# Designing an antibody Fv against a Roseobacteraceae response regulator

The target is a response regulator from Roseobacteraceae, possibly just one domain of it.

Target sequence: MTFRILHVDDDVLFCEFVQAIFTEEEGYEVVSRQSADDALASVEDLQPDVIIVDIMMPTTGGLVLVQELRQIPATAQTPVILLSARSGHLEQYDSFREIASVRLTKPIQPDVLRSEVKAIRAKGGTGDRQGP

Starting Fv, numbered sequentially along each chain: VH: DVQLQESGPSLVKPSQTLSLTCSVTGDSLTNGILSWIRKFPGNRLEYMGYVDYKGKTAYNPSLKSRISITRDTSKNQYYLDLNSVTTEDTATYYCANDDTGYWGQGTLVTVSA VL: DIVLTQSPATLSVTPGNSVSLSCRASQSIWSPLHWYQQKSHESPRLLIKYADTLESGIPSRFSGSGSGTDFTLSINSVETEDFGMYFCQQDFSYPYTFGGGTKLEIK

Co-folded model of the target and the binder:
């Protein structure tokens, strides 16, 4: 029973950082992809339990990726954690509620990301998703 | 607070390269995103591109390979180069701090033979 | 590219009355939709972020609403300083785009 994390971020060093956060965590697997296209090509095979997405990616941004993931049966209901490097902008939680379960601002504290992923897993089960 | 000021020539001949500088004073943009936007006669705005805090760029496809955005963080300056200009590139050019939404005052560039 | 269509192109109003300006996106963009004001000989000024969040220092007579494709900027009791151009801008999908603008002018 492995909880599979798909992490999409064009920053290779940050991908390594997120991998390291879960290296010592039993029952977790992090799969990293560096572009929206690579992530979309992978999701049917991966069947991720949670998707962590960087908003600011140069070719196809994270918000467009989430919108496309919602159209794919394998990921239409999958929880999303959004990461943003923008500082000083409004982090209006309510304006992002319908897009993602959680939004976190970089730089990310390892304990905070671990806690959010574990909270998502703890809610994991039939009927855990909230509809309107 | 961050202040933005565009500078460069006000007149450029067709087929030449338009080169502009955005000078940043006050706080640095080391963690920010610097954008270039232009306003054509008739009030149409076009987002030209940006350079992010890691030095990565993204350009509007409508400009194809004519555009280059670069920076010199030691001088707190950002640069726009637009190659092979035509009269259709006549516009007011702005640099903007994408994080705060603050724009420079703009500089009018006319492309004319 | 996402097209933002603003209407009306020109809106004439007597100071003290309230107005609403429309911005419609060519596809759903959720909430990354921002509103700018530009007065003559000035740079654009950010008013509203993410459809409904008032920027610091902007008067509370300005408000925004909408999600997806239909967005509205409202000005409650227009003041003489409010006349000028208003633009919507999306940063949901690259390239980022602007609406064609609405000119708010005195009646």
């Amino acid at each position: 029973m492995t909880f599979r994390i798909l992490h999409v971020d064009d920053d290779v060093l940050f991908c390594e950082f997120v991998q390291a956060i879960f290296t010592e965590e039993e029952g977790y697997e992090v799969v990293s992809r560096q572009s929206a296209d690579d992530a979309l090509a992978s999701v049917e095979d991966l069947q991720p339990d949670v998707i962590i997405v960087d908003i600011m990616m140069p070719t196809t941004g994270g918000l467009v990726l989430v919108q496309e993931l919602r159209q794919i049966p394998a990921t239409a209901q999958t929880p999303v954690i959004l990461l943003s490097a923008r500082s000083g902008h409004l982090e209006q939680y309510d304006s992002f509620r319908e897009i993602a379960s959680v939004r976190l601002t970089k730089p990310i504290q390892p304990d905070v990301l671990r806690s959010e992923v574990k909270a998502i897993r703890a809610k994991g089960g039939t009927g855990d998703r909230q509809g309107p | 607070d961050v202040q933005l000021q565009e500078s460069g020539p006000s007149l450029v001949k067709p087929s030449q390269t338009l080169s502009l500088t955005c000078s940043v004073t006050g706080d640095s943009l080391t963690n920010g995103i610097l954008s270039w936007i232009r306003k054509f006669p008739g009030n149409r705005l076009e987002y030209m591109g940006y350079v992010d805090y890691k030095g990565k760029t993204a350009y509007n496809p409508s400009l194809k390979s004519r555009i280059s955005i670069t920076r010199d963080t030691s001088k707190n300056q950002y640069y726009l180069d637009l190659n092979s200009v035509t009269t259709e590139d006549t516009a007011t050019y702005y640099c903007a701090n994408d994080d705060t939404g603050y724009w420079g005052q703009g500089t009018l560039v006319t492309v004319s033979a | 590219d996402i097209v933002l269509t603003q209407s009306p192109a020109t809106l004439s109003v007597t100071p003290g009355n309230s107005v609403s300006l429309s911005c419609r996106a060519s596809q759903s963009i959720w909430s990354p939709l921002h509103w700018y004001q530009q007065k003559s000989h000035e740079s654009p000024r950010l008013l509203i972020k993410y459809a409904d969040t008032l920027e610091s220092g902007i008067p509370s007579r300005f408000s925004g609403s909408g999600s997806g494709t239909d967005f509205t900027l409202s000005i409650n009791s227009v003041e003489t300083e409010d006349f000028g151009m208003y633009f919507c801008q999306q940063d949901f999908s690259y390239p980022y785009t602007f609406g064609g603008g609405t000119k708010l002018e005195i009646k």

Every structure and binding change here is a computed prediction rather than a measurement.

## Charged contacts in CDR-L3 and CDR-H2

Step 1 is VL D91I, and per the model it probably impairs recognition severely. In the parent, this CDR-L3 aspartate forms a salt bridge with target R86. Isoleucine has no charge to offer the arginine, and the variant cannot be placed reliably on the target. That suggests the ion pair anchors the complex, so D91 stays.

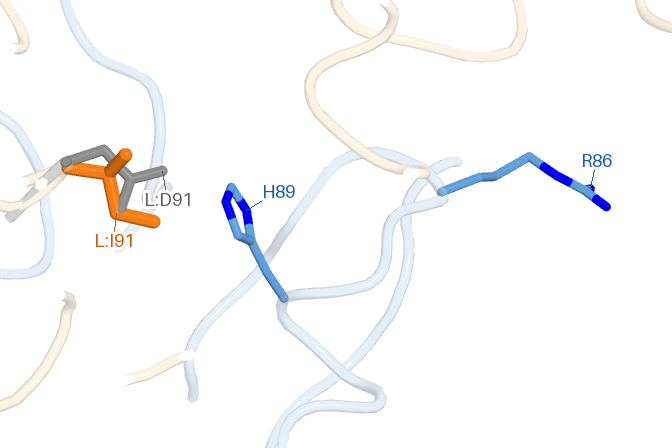
VL D91I beside target R86 and H89, with the old side chain gray, the new one orange and target residues blue. Only one of the repeated predictions is pictured each time, with dashes for its possible hydrogen bonds; the text counts only contacts that most of the models share.

Step 2, the VH K56R variant, is predicted to bind more weakly than the parent. K56 in CDR-H2 pairs with target D10. Arginine keeps the charge, yet no dependable pose emerges. Its broad, flat guanidinium may fit poorly where lysine's compact tip fits well. The parent keeps K56.

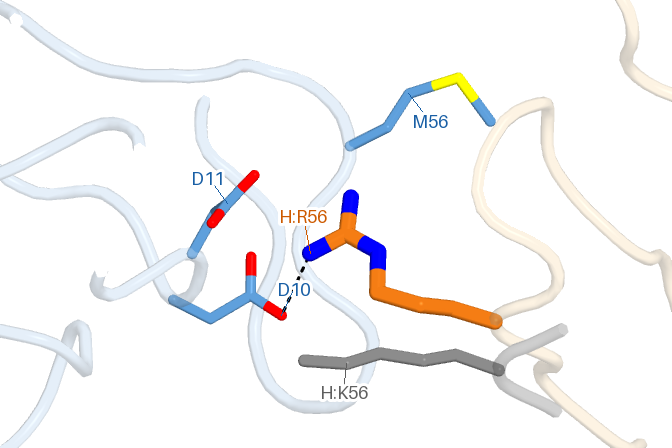
VH K56R with target D10, D11 and M56.

## The VL aromatics and the L63–Q67 helix

Step 3 combines VL W30Y and VL F92M, which make for a worse predicted binder. W30 in CDR-L1 lies against target V66, Q67 and I99, while F92 in CDR-L3 covers target L63, V64 and Q67. The variant's placement is uncertain. A smaller ring at one site and a flexible chain at the other plausibly cover this helix less well, but neither can be blamed alone. Both are dropped.

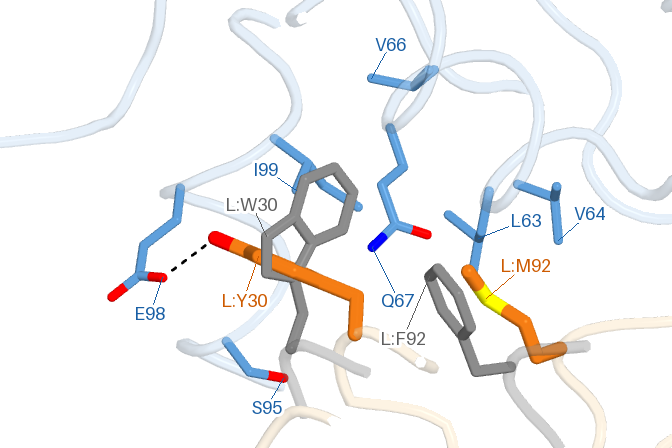
VL W30Y and F92M among target L63, V64, V66, Q67 and I99.

Step 4 pairs VL W30V with VL S93Y, and the model says recognition probably suffers. Valine is much smaller than the indole it replaces, and tyrosine adds bulk where S93 only grazes target V64. Again no convincing complex forms, and the parent stands. Both W30 replacements shrink the side chain, which hints that size matters, though neither comes alone.

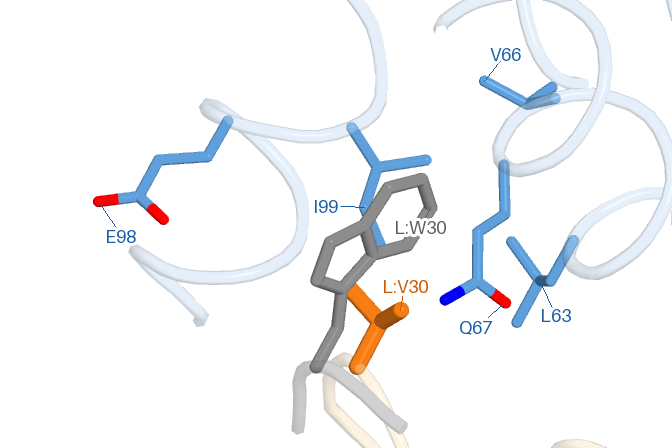
VL W30V with target L63, V66, Q67, E98 and I99.

## Around target R86

Step 5, carrying VH D99L, VL T53S and VL D91Y, is expected to bind far more weakly. In the parent, D99 in CDR-H3 brushes target R86 through H89, and T53 in CDR-L2 rests on target Q92. The variant has no trustworthy pose and is discarded. Losing the D91 salt bridge could be enough, given step 1, but the other changes may contribute.

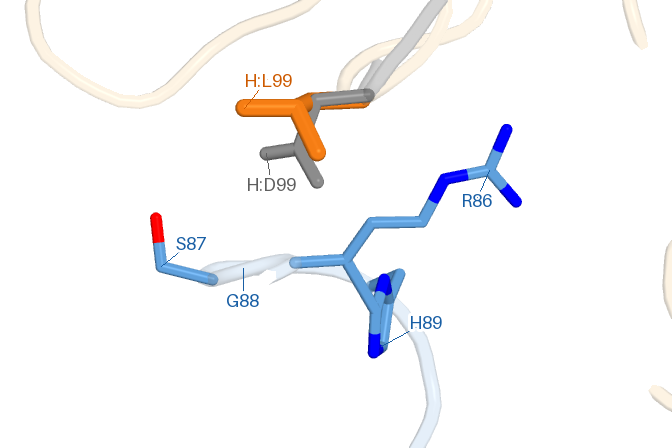
VH D99L, with the variant laid onto the parent's pose, beside target R86, S87, G88 and H89.

## The CDR-L1 edge and the M57–G61 loop

Step 6, VL S28F, makes for an essentially unchanged binder in the prediction. S28 hydrogen-bonds through its backbone to target Q67, whereas phenylalanine only skims that residue. The position seems peripheral, with little for a ring to bury against. The change is not kept.

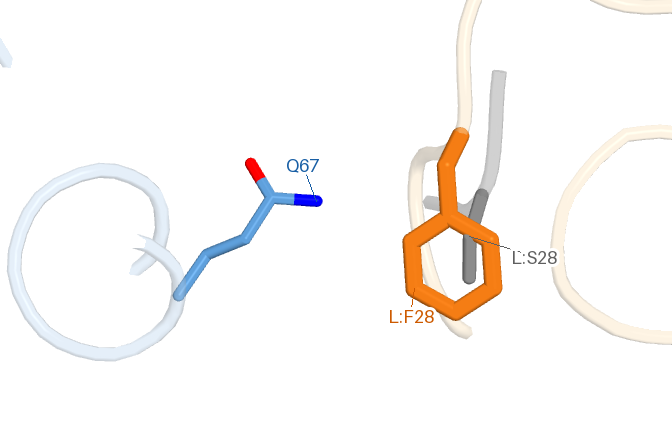
VL S28F next to target Q67.

Step 7 is VL Y94Q, which per the model probably enhances recognition. This CDR-L3 tyrosine has no persistent contact, but glutamine hydrogen-bonds to the backbone of target M57. A flexible amide plausibly reaches exposed loop backbone more easily than a rigid ring. Elsewhere, VL Y50 gains packing on target L90, and VL T53 on target Y93. This becomes the parent.

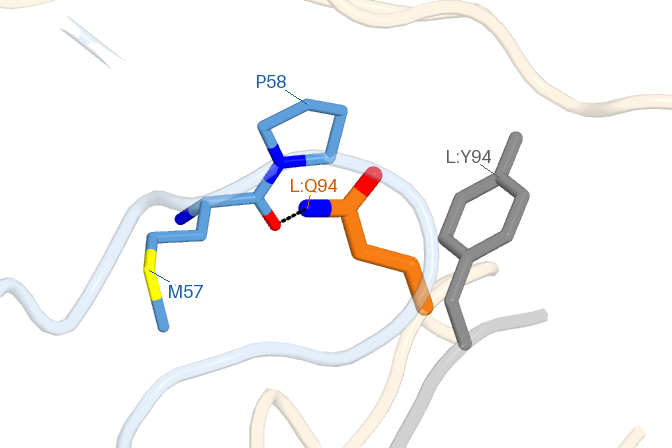
VL Y94Q with target M57 and P58.

Step 8, the variant with VH K54S and VL S93N, is predicted to bind more strongly. S54 in CDR-H2 gives up the lysine's salt bridge to target D11 without replacing it. N93, however, hydrogen-bonds to the backbone of target G61 and sits against V64, which serine hardly reaches. VH Y53 also picks up target P107, and VL W30 picks up target L63. The asparagine is the tempting explanation, but it is not isolated. Both changes carry forward.

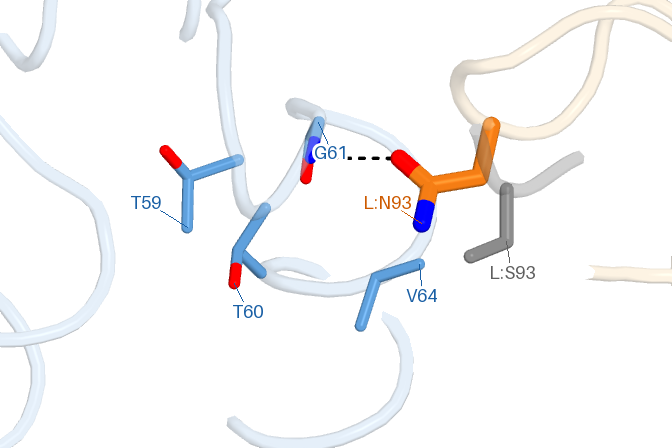
VL S93N with target T59, T60, G61 and V64.

## Target M56, A85 and R86 and their neighbors

Step 9 brings VH I33V and VH D98P, and the predicted result is a binder about as good as the parent. In CDR-H1, the shorter V33 keeps target M56 and R86 but loses A85. In CDR-H3, P98 trades aspartate's salt bridge with target R86 for packing and a hydrogen bond from its own backbone. VH D99 now bridges to R86, while VL D91 loses some packing there. Gains and losses appear to cancel, and the pair is not kept.

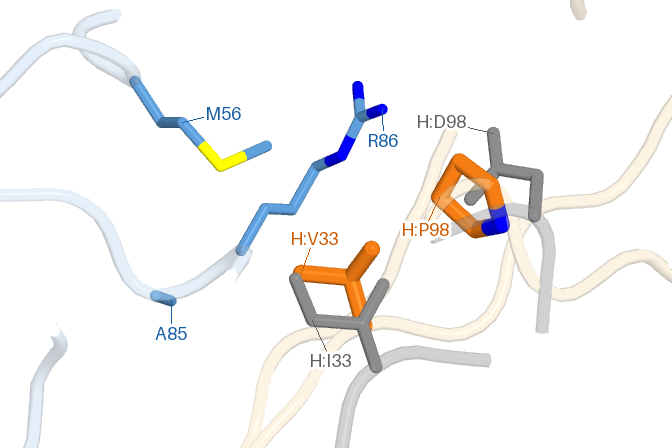
VH I33V and D98P with target M56, A85 and R86.

Step 10 makes VH A58L, VL F92Y and VL Y96L, which together probably improve recognition according to the model. L58 in CDR-H2 reaches target M57 and P58, a greasy surface that alanine does not engage. Y92 retains packing on target L63 and V64 and hydrogen-bonds to Q67, suiting a patch that is part nonpolar and part polar. L96 in CDR-L3 only grazes target R86, where tyrosine grazes M56 too.

There are costs: VH I33 loses target M56, and VL S28 and S31 lose their hydrogen bonds to target Q67 and S95. All three changes enter the parent, with no way to divide the credit.

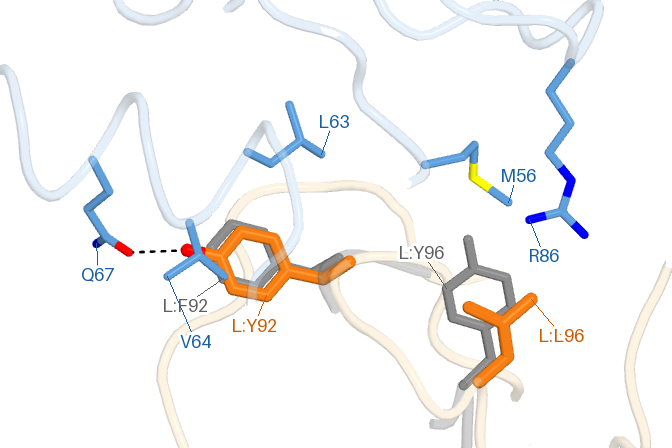
VL F92Y and Y96L with target M56, L63, V64, Q67 and R86.

## The flanks in CDR-H2 and CDR-L2

Step 11, the variant with VH Y53I, VL D52F and VL T53L, is expected to bind much more weakly. VH Y53 spans target A85, K106 and P107, but isoleucine only brushes the latter two. On VL, F52 and L53 make firmer contact with target Y93 and Q92, respectively, than the residues they replace. My guess is that this added packing cannot repay the lost ring, though the VL changes could carry their own cost. None is kept.

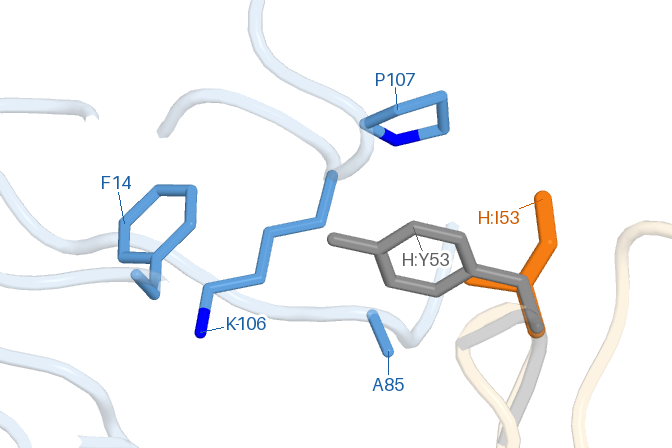
VH Y53I with target F14, A85, K106 and P107.

Step 12, VL S28M with VL Y50W, makes for a worse binder in the model. M28 loses serine's faint contact with target Q67. In CDR-L2, Y50 lies on target G88, H89 and L90, whereas tryptophan lies on L63, Y93 and F96. Since position 28 tolerates phenylalanine, W50 is the likelier cause, but the contacts do not show why its new partners would be worse. The parent stands.

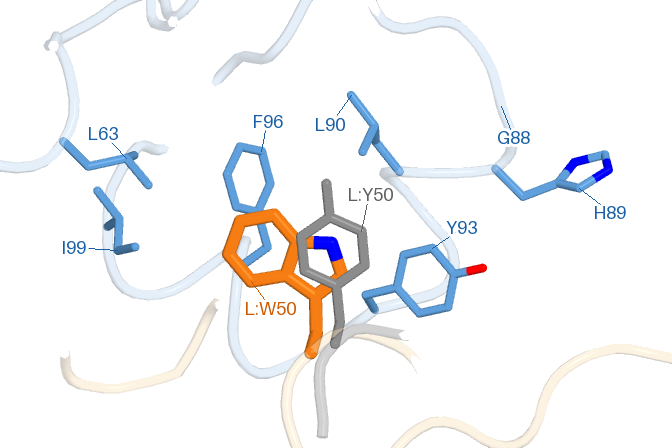
VL Y50W with target L63, G88, H89, L90, Y93 and F96.

## CDR-H3 and the R86–G88 turn

Step 13 repeats VH I33V and VH D98P on the current parent, and here the model says they probably enhance recognition. V33 keeps isoleucine's contacts with target A85 and R86. P98 again replaces the R86 salt bridge with a backbone hydrogen bond, and still packs there. VH D99 gains a hydrogen bond to the backbone of target G88, while VL W30 and Y50 both settle on target F96, with Y50 leaving G88 and H89.

Proline may stiffen CDR-H3 in a useful shape, and valine now sacrifices no contact. Only the step 10 changes separate this from step 9, so the pair's value evidently depends on its surroundings. Both are kept.

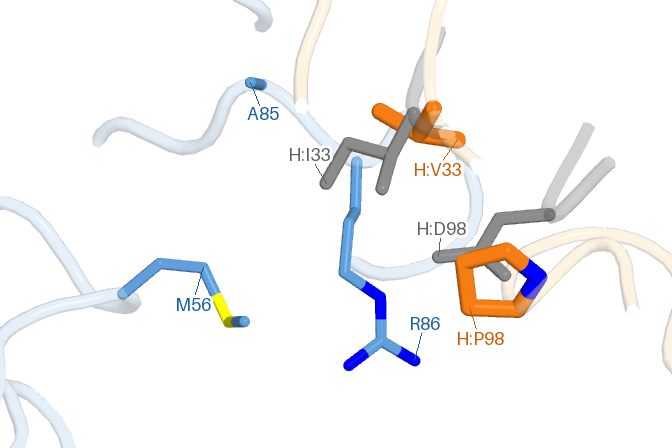
VH I33V and D98P beside target M56, A85 and R86.

Step 14, the variant with VH D99E and VL Y92T, is predicted to bind more weakly than the parent. E99 preserves the salt bridge with target R86 and the hydrogen bonds to S87 and G88, but no longer packs against those last two. T92 keeps only target L63, losing V64 and Q67. VL W30 gains target L63 and V66, while VH V33 loses target A85 and VL Y50 loses target F96. Poorer coverage at either changed site could explain the decline, and both changes are dropped.

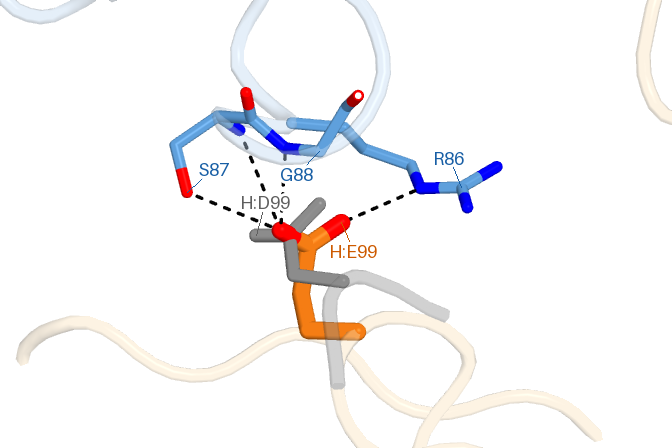
VH D99E with target R86, S87 and G88.

## The whole interface

The best design comes from step 13, with a confidently modelled interface and far better predicted binding than the start. It carries VH I33V, K54S, A58L and D98P, plus VL F92Y, S93N, Y94Q and Y96L.

Its sequence: VH: DVQLQESGPSLVKPSQTLSLTCSVTGDSLTNGVLSWIRKFPGNRLEYMGYVDYSGKTLYNPSLKSRISITRDTSKNQYYLDLNSVTTEDTATYYCANPDTGYWGQGTLVTVSA VL: DIVLTQSPATLSVTPGNSVSLSCRASQSIWSPLHWYQQKSHESPRLLIKYADTLESGIPSRFSGSGSGTDFTLSINSVETEDFGMYFCQQDYNQPLTFGGGTKLEIK

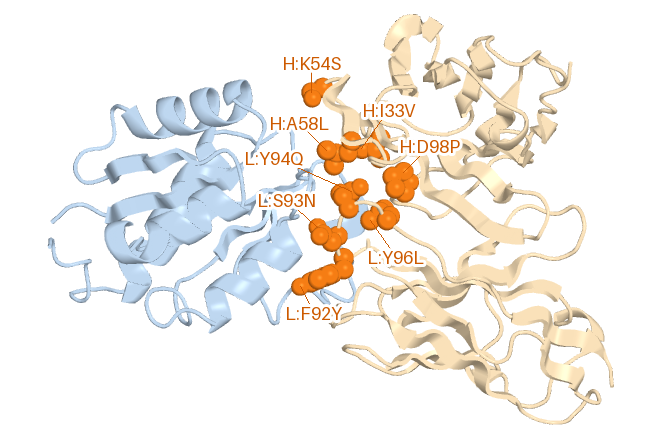
The final complex, with the target pale blue, the binder pale orange and side chains that differ from the start as orange spheres.

The predictions favor a binder built around target R86, with aspartates at VL 91 and VH 99 supplying the charge and VH V33 and P98 packing alongside. They favor lysine at VH 56, which pairs with target D10 and D54 in this design.

Around those anchors, the model prefers aromatics: VL Y92 on the target's L63–Q67 helix, VL W30 and Y50 on target F96, and VH Y53 across target A85, K106 and P107. Along the target's M56–G61 loop, it favors leucine at VH 58 and amides at VL 93 and 94, although the Q94 hydrogen bond is not evident in the final complex.

The clearest things to avoid, each predicted to hurt by itself, are isoleucine in place of VL D91 and arginine in place of VH K56. Shrinking VL W30, VL Y92 or VH Y53, or enlarging VL Y50, also looks unfavorable, though that evidence comes from combined changes. Extra bulk at VL 28 brings no predicted benefit.